Interviewer: What is the target?

Designer: It is a bacterial enzyme, 2-dehydro-3-deoxy-6-phosphogalactonate aldolase. The site spans its N-terminal segment and nearby helices, loops and strands.

Interviewer: The target's sequence is MQWQTKLPLIAILRGITPDEALAHVGAVIDAGFDAVEIPLNSPQWEQSIPAIVDAYGDKALIGAGTVLKPEQVDALARMGCQLIVTPNIHSEVIRRAVGYGMTVCPGCATATEAFTALEAGAQALKIFPSSAFGPQYIKALKAVLPSDIAVFAVGGVTPENLAQWIDAGCAGAGLGSDLYRAGQSVERTAQQAAAFVKAYREAVQ

The starting 70-residue minibinder is PDFSGPADPEEYRYYLEVRRRQLRFLTRRAAEEYGEAEAYEAGYARLTAAAATMDEEELLAGINFASSLL

Computed backbone of the complex, before any changes:
Amino acid sequence: MQWQTKLPLIAILRGITPDEALAHVGAVIDAGFDAVEIPLNSPQWEQSIPAIVDAYGDKALIGAGTVLKPEQVDALARMGCQLIVTPNIHSEVIRRAVGYGMTVCPGCATATEAFTALEAGAQALKIFPSSAFGPQYIKALKAVLPSDIAVFAVGGVTPENLAQWIDAGCAGAGLGSDLYRAGQSVERTAQQAAAFVKAYREAVQ
Amino acid sequence: PDFSGPADPEEYRYYLEVRRRQLRFLTRRAAEEYGEAEAYEAGYARLTAAAATMDEEELLAGINFASSLL
Repeated sequence: MQWQTKLPLIAILRGITPDEALAHVGAVIDAGFDAVEIPLNSPQWEQSIPAIVDAYGDKALIGAGTVLKPEQVDALARMGCQLIVTPNIHSEVIRRAVGYGMTVCPGCATATEAFTALEAGAQALKIFPSSAFGPQYIKALKAVLPSDIAVFAVGGVTPENLAQWIDAGCAGAGLGSDLYRAGQSVERTAQQAAAFVKAYREAVQ
Repeated sequence: PDFSGPADPEEYRYYLEVRRRQLRFLTRRAAEEYGEAEAYEAGYARLTAAAATMDEEELLAGINFASSLL
């Protein structure tokens, strides 16, 4: 199944608290995003994720990042999680999430990790940390990957460099600290979300 | 075990909820793509009620249909 969001940009809201989550996710969705993940190293994610799913789950793929253990996938399924993003390749995490019908975008750096993820059932791949490898690395890696697999650049992506990643063949990107930093105002989140949406639309013209 | 779903009955209920959300999300996406967002919103309660009664085969058929429109 191909990547399903209108905008292939994943909002990564690392460090967001439950009290802030509805407002910041709302701002990101209002800007045009329809994929959002809350990393599991964020405070009280067990409160934030169900609230976000309830409020926005029909408008966007809502999920979790930094998902490291299979039992976390089970807990996330109970919360209505639709999207799983990981920093690494753990085949049982991937298989468990796919088994729940979730969209899975696991993080890899190498061809072996990429093919291990695909064999486990991943529908997309995150290349992390992309800034350490550069766009030419992604272009080279894509030469051996199945052509129908969406590749997301994650790590160091900014509104100013997004086009380089798209030109290298990425379907989209995962957006962290250049979109959201813990403690940041909702207004700042809205501003950065709009900047990324504008950059994406210009890159695909 | 069942098609793509978990064997454990409690896990299977959560799996069906994921599929129900997927059906609603993709139906919304397709409606937006074809300029039918108002029709989707008008029918939202009906879609939600219908999805709640669908079995796995019905959910996957709806998901595949909505996906084929994208």

How are its variants judged?

Designer: Structures and outcomes alike are computed, not measured, with each effect read from a comparison of predicted interfaces. Every variant is built on the running best and compared with it.

Interviewer: What about Y15Q with V18T, in the binder's first helix?

Designer: Y15 rests on target Y100 and G101, and V18 on G101 and M102. The ranking hardly moves. Q15 keeps only Y100, while T18 touches all three, perhaps compensating. The start remains the running best.

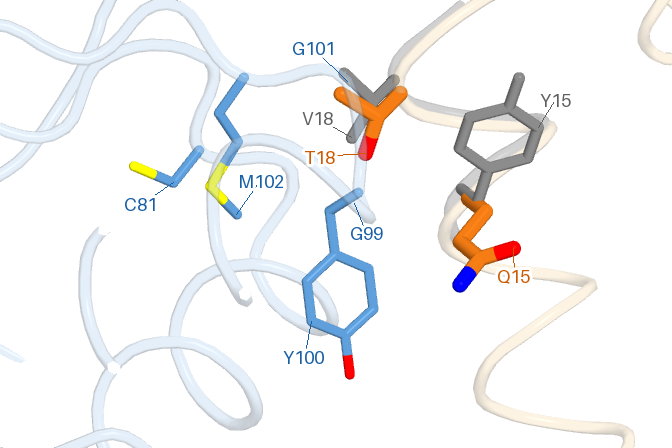
Y15Q and V18T near target Y100, G101 and M102, with old side chains gray, new ones orange and target residues blue. Throughout, dashed lines are the polar contacts of just the one model drawn; the discussion ignores those that don't recur across predictions.

Interviewer: And Y15F with L26E?

Designer: Besides Y15's contacts, this involves L26, which lies against target Q4. The variant ranks far worse, with no reliable placement. Position 15 has just tolerated glutamine, so I suspect the new charge at 26.

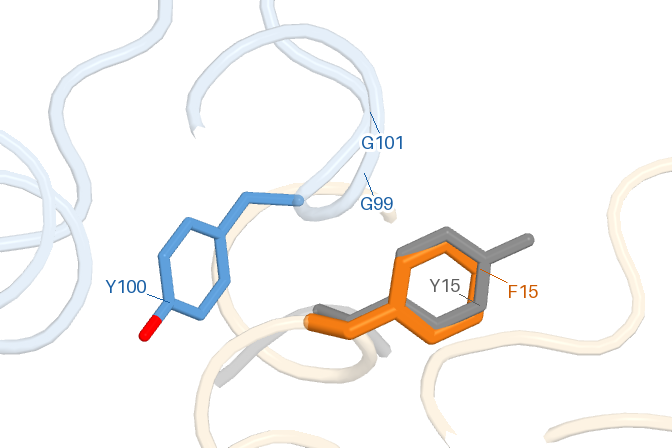
Y15F beside target G99, Y100 and G101.

Interviewer: What do R21M and R24T do?

Designer: R21 touches target V53 and Q82, and R24 forms a salt bridge with target D58. The modelled interface deteriorates sharply, leaving the pose uncertain. Removing two positive charges near an aspartate is a plausible cause.

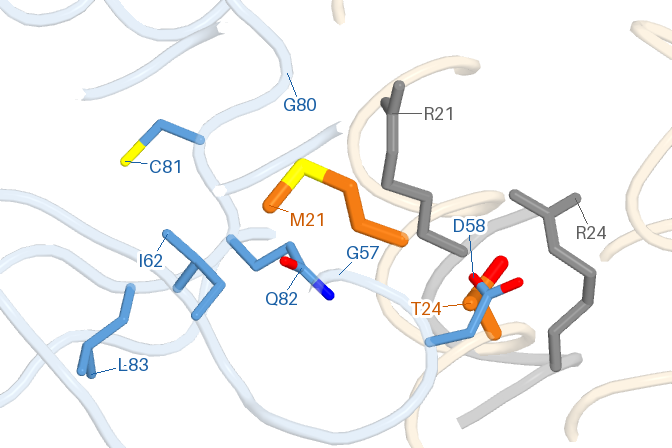
R21M and R24T, overlaid on the earlier pose, near target D58 and Q82.

Interviewer: How about F25M with R29A?

Designer: F25 covers target Q4, T5 and K59 through L61, while R29 hydrogen-bonds to Q4's backbone and touches K6. This ranks worse. M25 reaches D58, A60 and L61, and A29 keeps only K6. The lost ring and hydrogen bond seem to outweigh new polar contacts elsewhere.

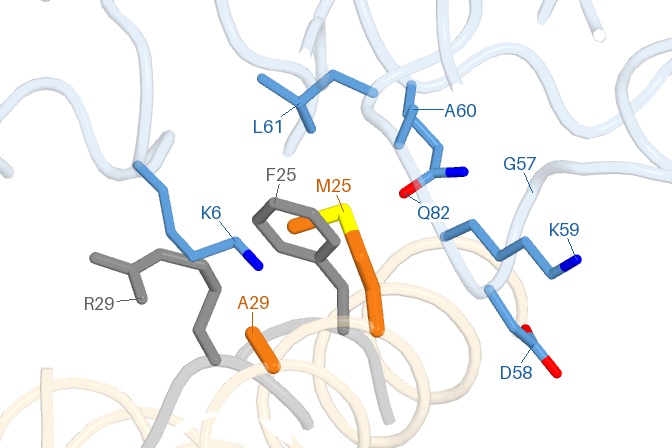
F25M and R29A with target K6 and D58 through L61.

Interviewer: And R21K with Q22F?

Designer: R21 sits against target V53 and Q82, while Q22 only grazes M1, Q4 and G101. The modelled interface improves, making this the running best. The pose shifts: K21 touches V53 and G57 and hydrogen-bonds to D54's backbone, and F22 settles on L61 and Q82. Covering that leucine with a ring probably helps, though neither mutation is isolated.

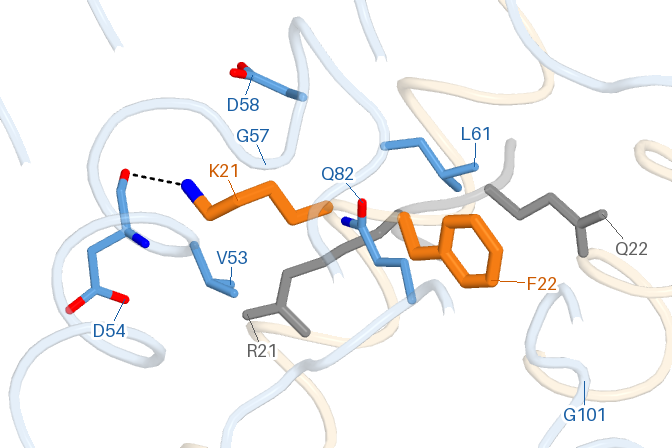
R21K and Q22F with target V53, D54, L61 and Q82.

Interviewer: From there, what of Y14Q with F22L?

Designer: Y14 now hydrogen-bonds to target D54, and F22 lies on L61 and Q82. The variant ranks much worse and has no dependable pose. Two aromatic rings go at once, and the smaller replacements may not span the gaps.

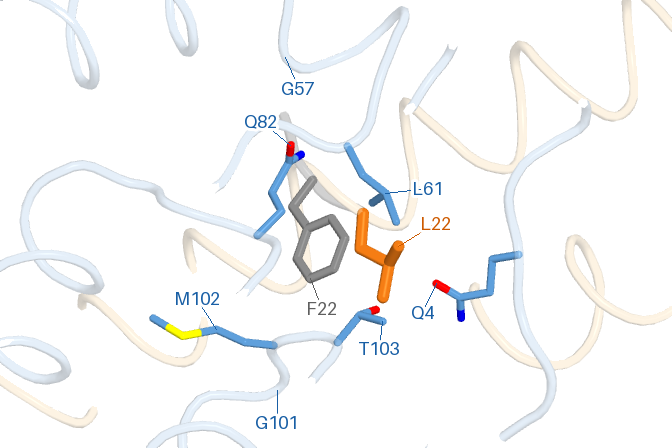
F22L near target L61 and Q82.

Interviewer: And Y14F with F22V?

Designer: The same contacts are at stake. Again the modelled interface deteriorates badly, with the placement unresolved. F14 keeps a ring but lacks the hydroxyl that bonds to target D54, and valine is short, so either could be responsible.

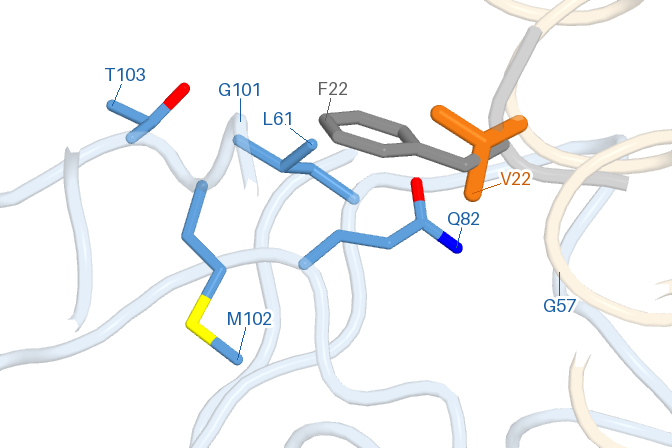
F22V near target L61, Q82 and G101.

Interviewer: What happens with F25V and R29E?

Designer: F25 spans target D58 through L61, and R29 hydrogen-bonds to the backbone of Q4 and T5. The pair ranks far worse, without a trustworthy pose. Valine offers less surface, and glutamate cannot donate hydrogen bonds to backbone carbonyls, so both sets of contacts probably suffer.

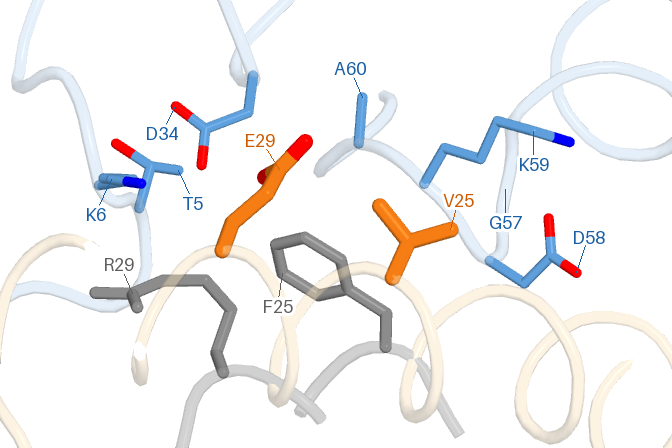
F25V and R29E, overlaid on the earlier pose, near target T5, K6 and K59.

Interviewer: How does K21T fare with L70F?

Designer: K21 bonds to target D54's backbone, and the binder's C-terminal L70 touches target Q4. The result ranks much worse, and no pose is convincing. Threonine is probably too short to reach D54, and the bulkier terminus may add to the cost.

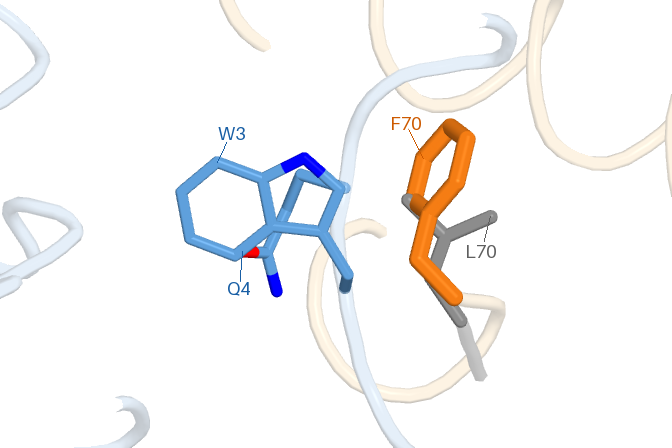
L70F, overlaid on the earlier pose, beside target W3 and Q4.

Interviewer: And R28E with S67N?

Designer: R28 hydrogen-bonds to target D58's backbone, while S67, in the binder's third helix, just brushes target Q4. The modelled interface deteriorates severely, and docking is uncertain. Glutamate near D58 could be repelled, though N67 may contribute.

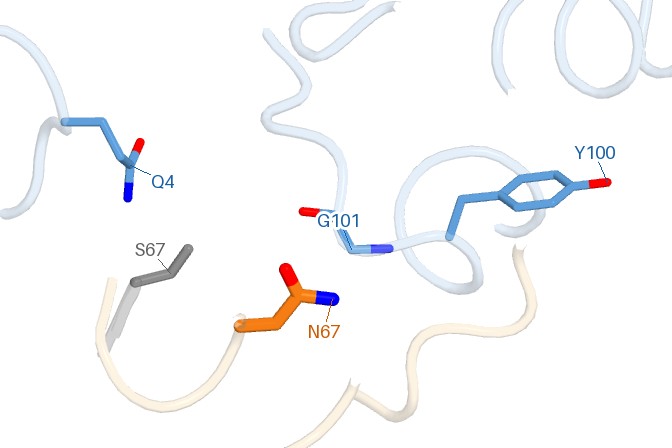
S67N, overlaid on the earlier pose, near target Q4, Y100 and G101.

Interviewer: What about R28N with L70S?

Designer: These residues contact target D58 and Q4, respectively. This too ranks far worse, with no settled pose. Asparagine is neutral, so repulsion cannot explain it. Losing the positive charge, or leucine's packing, might.

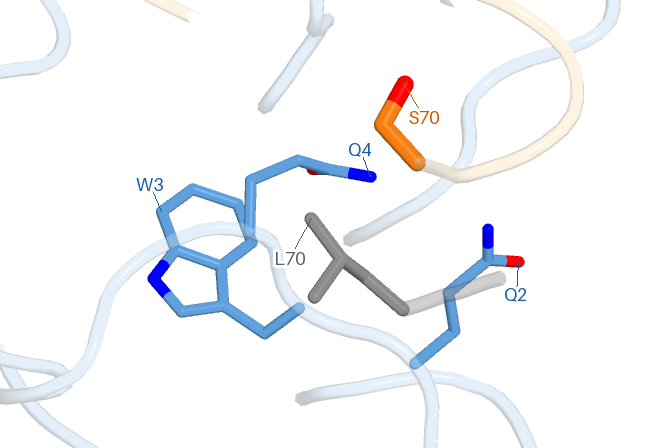
L70S, overlaid on the earlier pose, near target Q2, W3 and Q4.

Interviewer: And R19P with L70F?

Designer: R19 hydrogen-bonds to target Y100's backbone, and L70 touches Q4. The variant ranks far worse and cannot be placed reliably. Proline removes that bond and likely distorts the first helix, though L70F may share the blame.

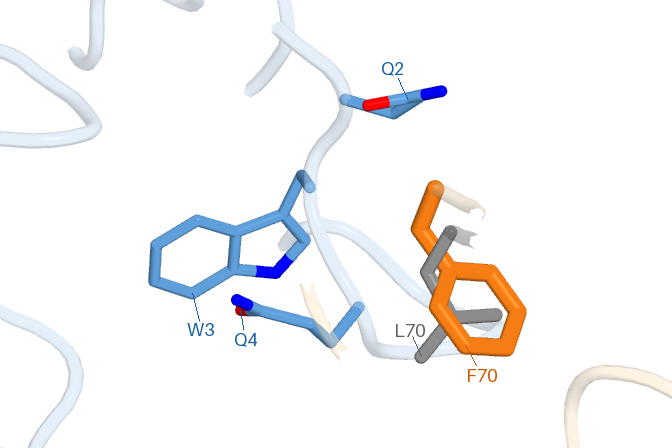
L70F beside target Q2, W3 and Q4.

Interviewer: What do P6D and V18R do?

Designer: P6, in the binder's opening loop, touches target R78, and V18 sits on V53 and G80. The variant ranks better and becomes the running best. R18 keeps both contacts, adds P50 and forms a salt bridge with D54. D6 has no lasting contact, while binder P1 gains target A77, R78 and Y100. The salt bridge is an appealing explanation, but the rearranged loop could also matter.

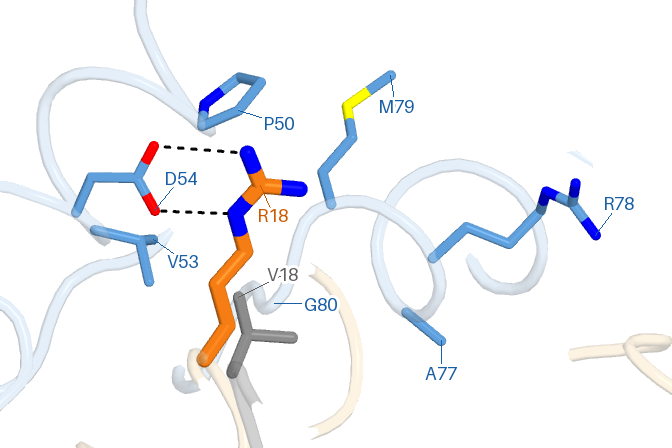
V18R with target P50, V53, D54 and G80.

Interviewer: On that design, how about F22Y with R29N?

Designer: F22 rests on target L61 and Q82, and R29 bonds to the backbone of Q4 and T5. The modelled interface deteriorates. Y22 adds hydrogen bonds to Q82, G101 and T103, while N29 retains only the Q4 bond. Shortening residue 29, or the cost of burying a hydroxyl, may outweigh those gains.

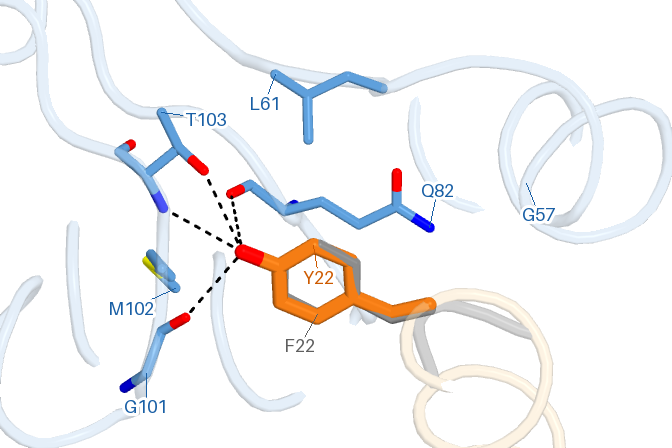
F22Y with target L61, Q82, G101 and T103.

Interviewer: And R18N with K21L?

Designer: Both old residues engage target D54, R18 by salt bridge and K21 through the backbone. This ranks far worse. N18 merely skims the region around target G80, and L21 touches G57 and Q82. Neither holds D54, which likely explains the drop.

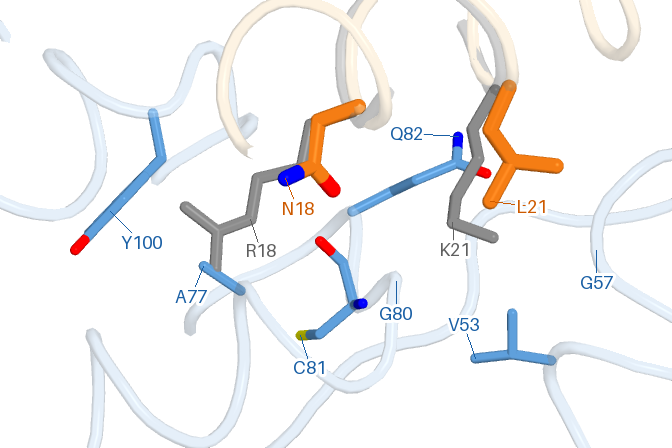
R18N and K21L near target G57, G80 and Q82, with the old binder overlaid on the new pose.

Interviewer: What of G5S with F22R?

Designer: G5 has no persistent target contact, and F22 covers target L61 and Q82. The variant ranks worse. S5 also stays clear, while R22 hydrogen-bonds to G101 and T103 but leaves L61. Polar bonds seem a poor substitute for that packing, although binder P1 also loses contacts.

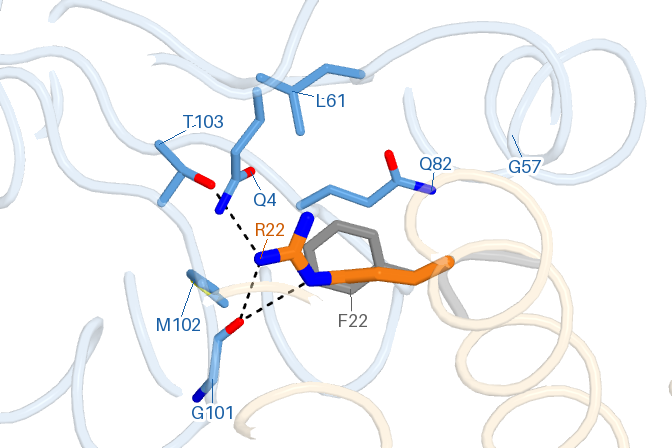
F22R with target L61, Q82, G101 and T103.

Interviewer: And K21R with R28K?

Designer: K21 bonds to target D54's backbone, and R28 now to K59's. The modelled interface is essentially unchanged, so the running best stays. R21 reproduces lysine's contacts, while K28 makes no stable one. Charge may matter more at 28 than that particular bond.

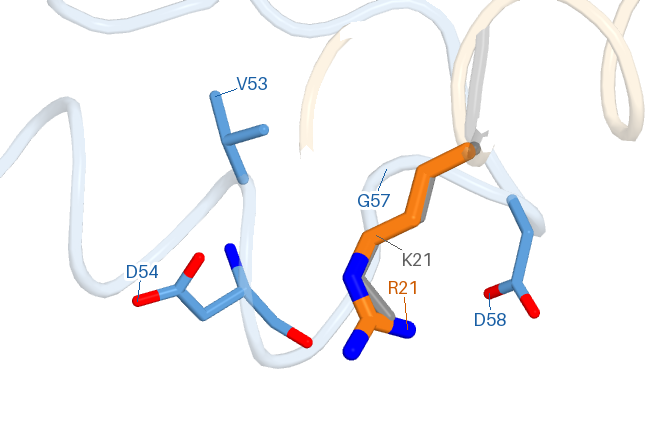
K21R with target D54, G57 and D58.

Interviewer: How about K21T with I63V?

Designer: K21 touches target D54, G57 and D58, and I63, in the third helix, touches G101. The pair ranks worse. V63 keeps its contact, but T21 loses D54, which points tentatively to position 21.

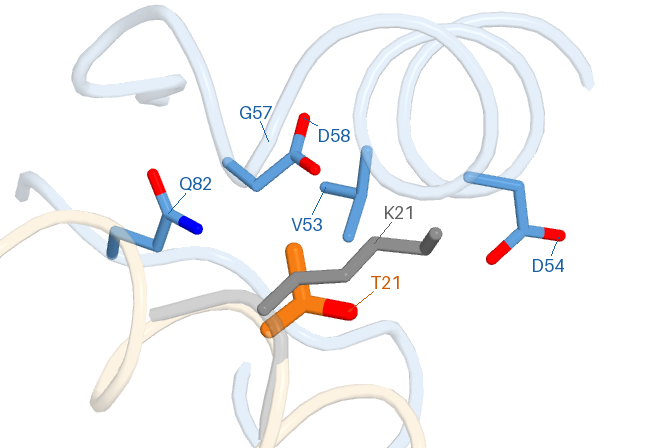
K21T with target D54, G57 and D58.

Interviewer: Which design is best overall?

Designer: The one carrying P6D, V18R, R21K and Q22F ranks far better than the start and has a confidently predicted interface. Its sequence is PDFSGDADPEEYRYYLERRRKFLRFLTRRAAEEYGEAEAYEAGYARLTAAAATMDEEELLAGINFASSLL

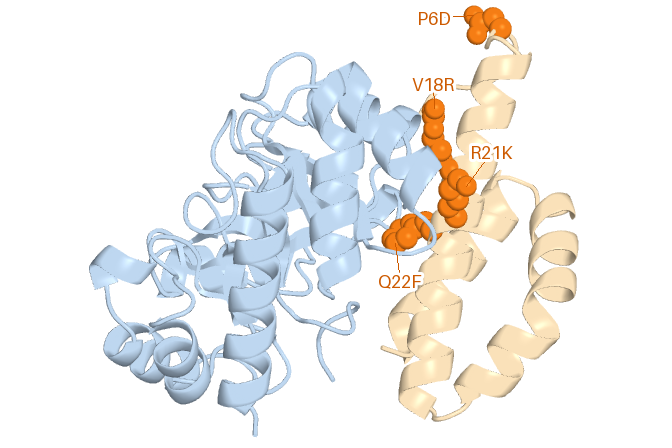
The final complex, with the target pale blue, the binder pale orange and side chains differing from the start as orange spheres.

Interviewer: So what does this target want from a binder?

Designer: The predictions favor a helix combining long, positive side chains with aromatic rings. They favor arginine at binder position 18 and lysine or arginine at 21, both engaging target D54. Phenylalanines at 22 and 25 cover target L61 and its neighbors. Arginines at 19 and 29 reach the target backbone at Y100 and at Q4 and T5, with a positive residue at 28 and leucines at 26 and 70 against target Q4.

The mutations come in pairs, so individual preferences are inferences. Still, the predictions argue against short or uncharged residues at 21, acidic ones at 26, 28 or 29, proline within the helix, and trading the phenylalanines for smaller or more polar side chains, even ones that add hydrogen bonds.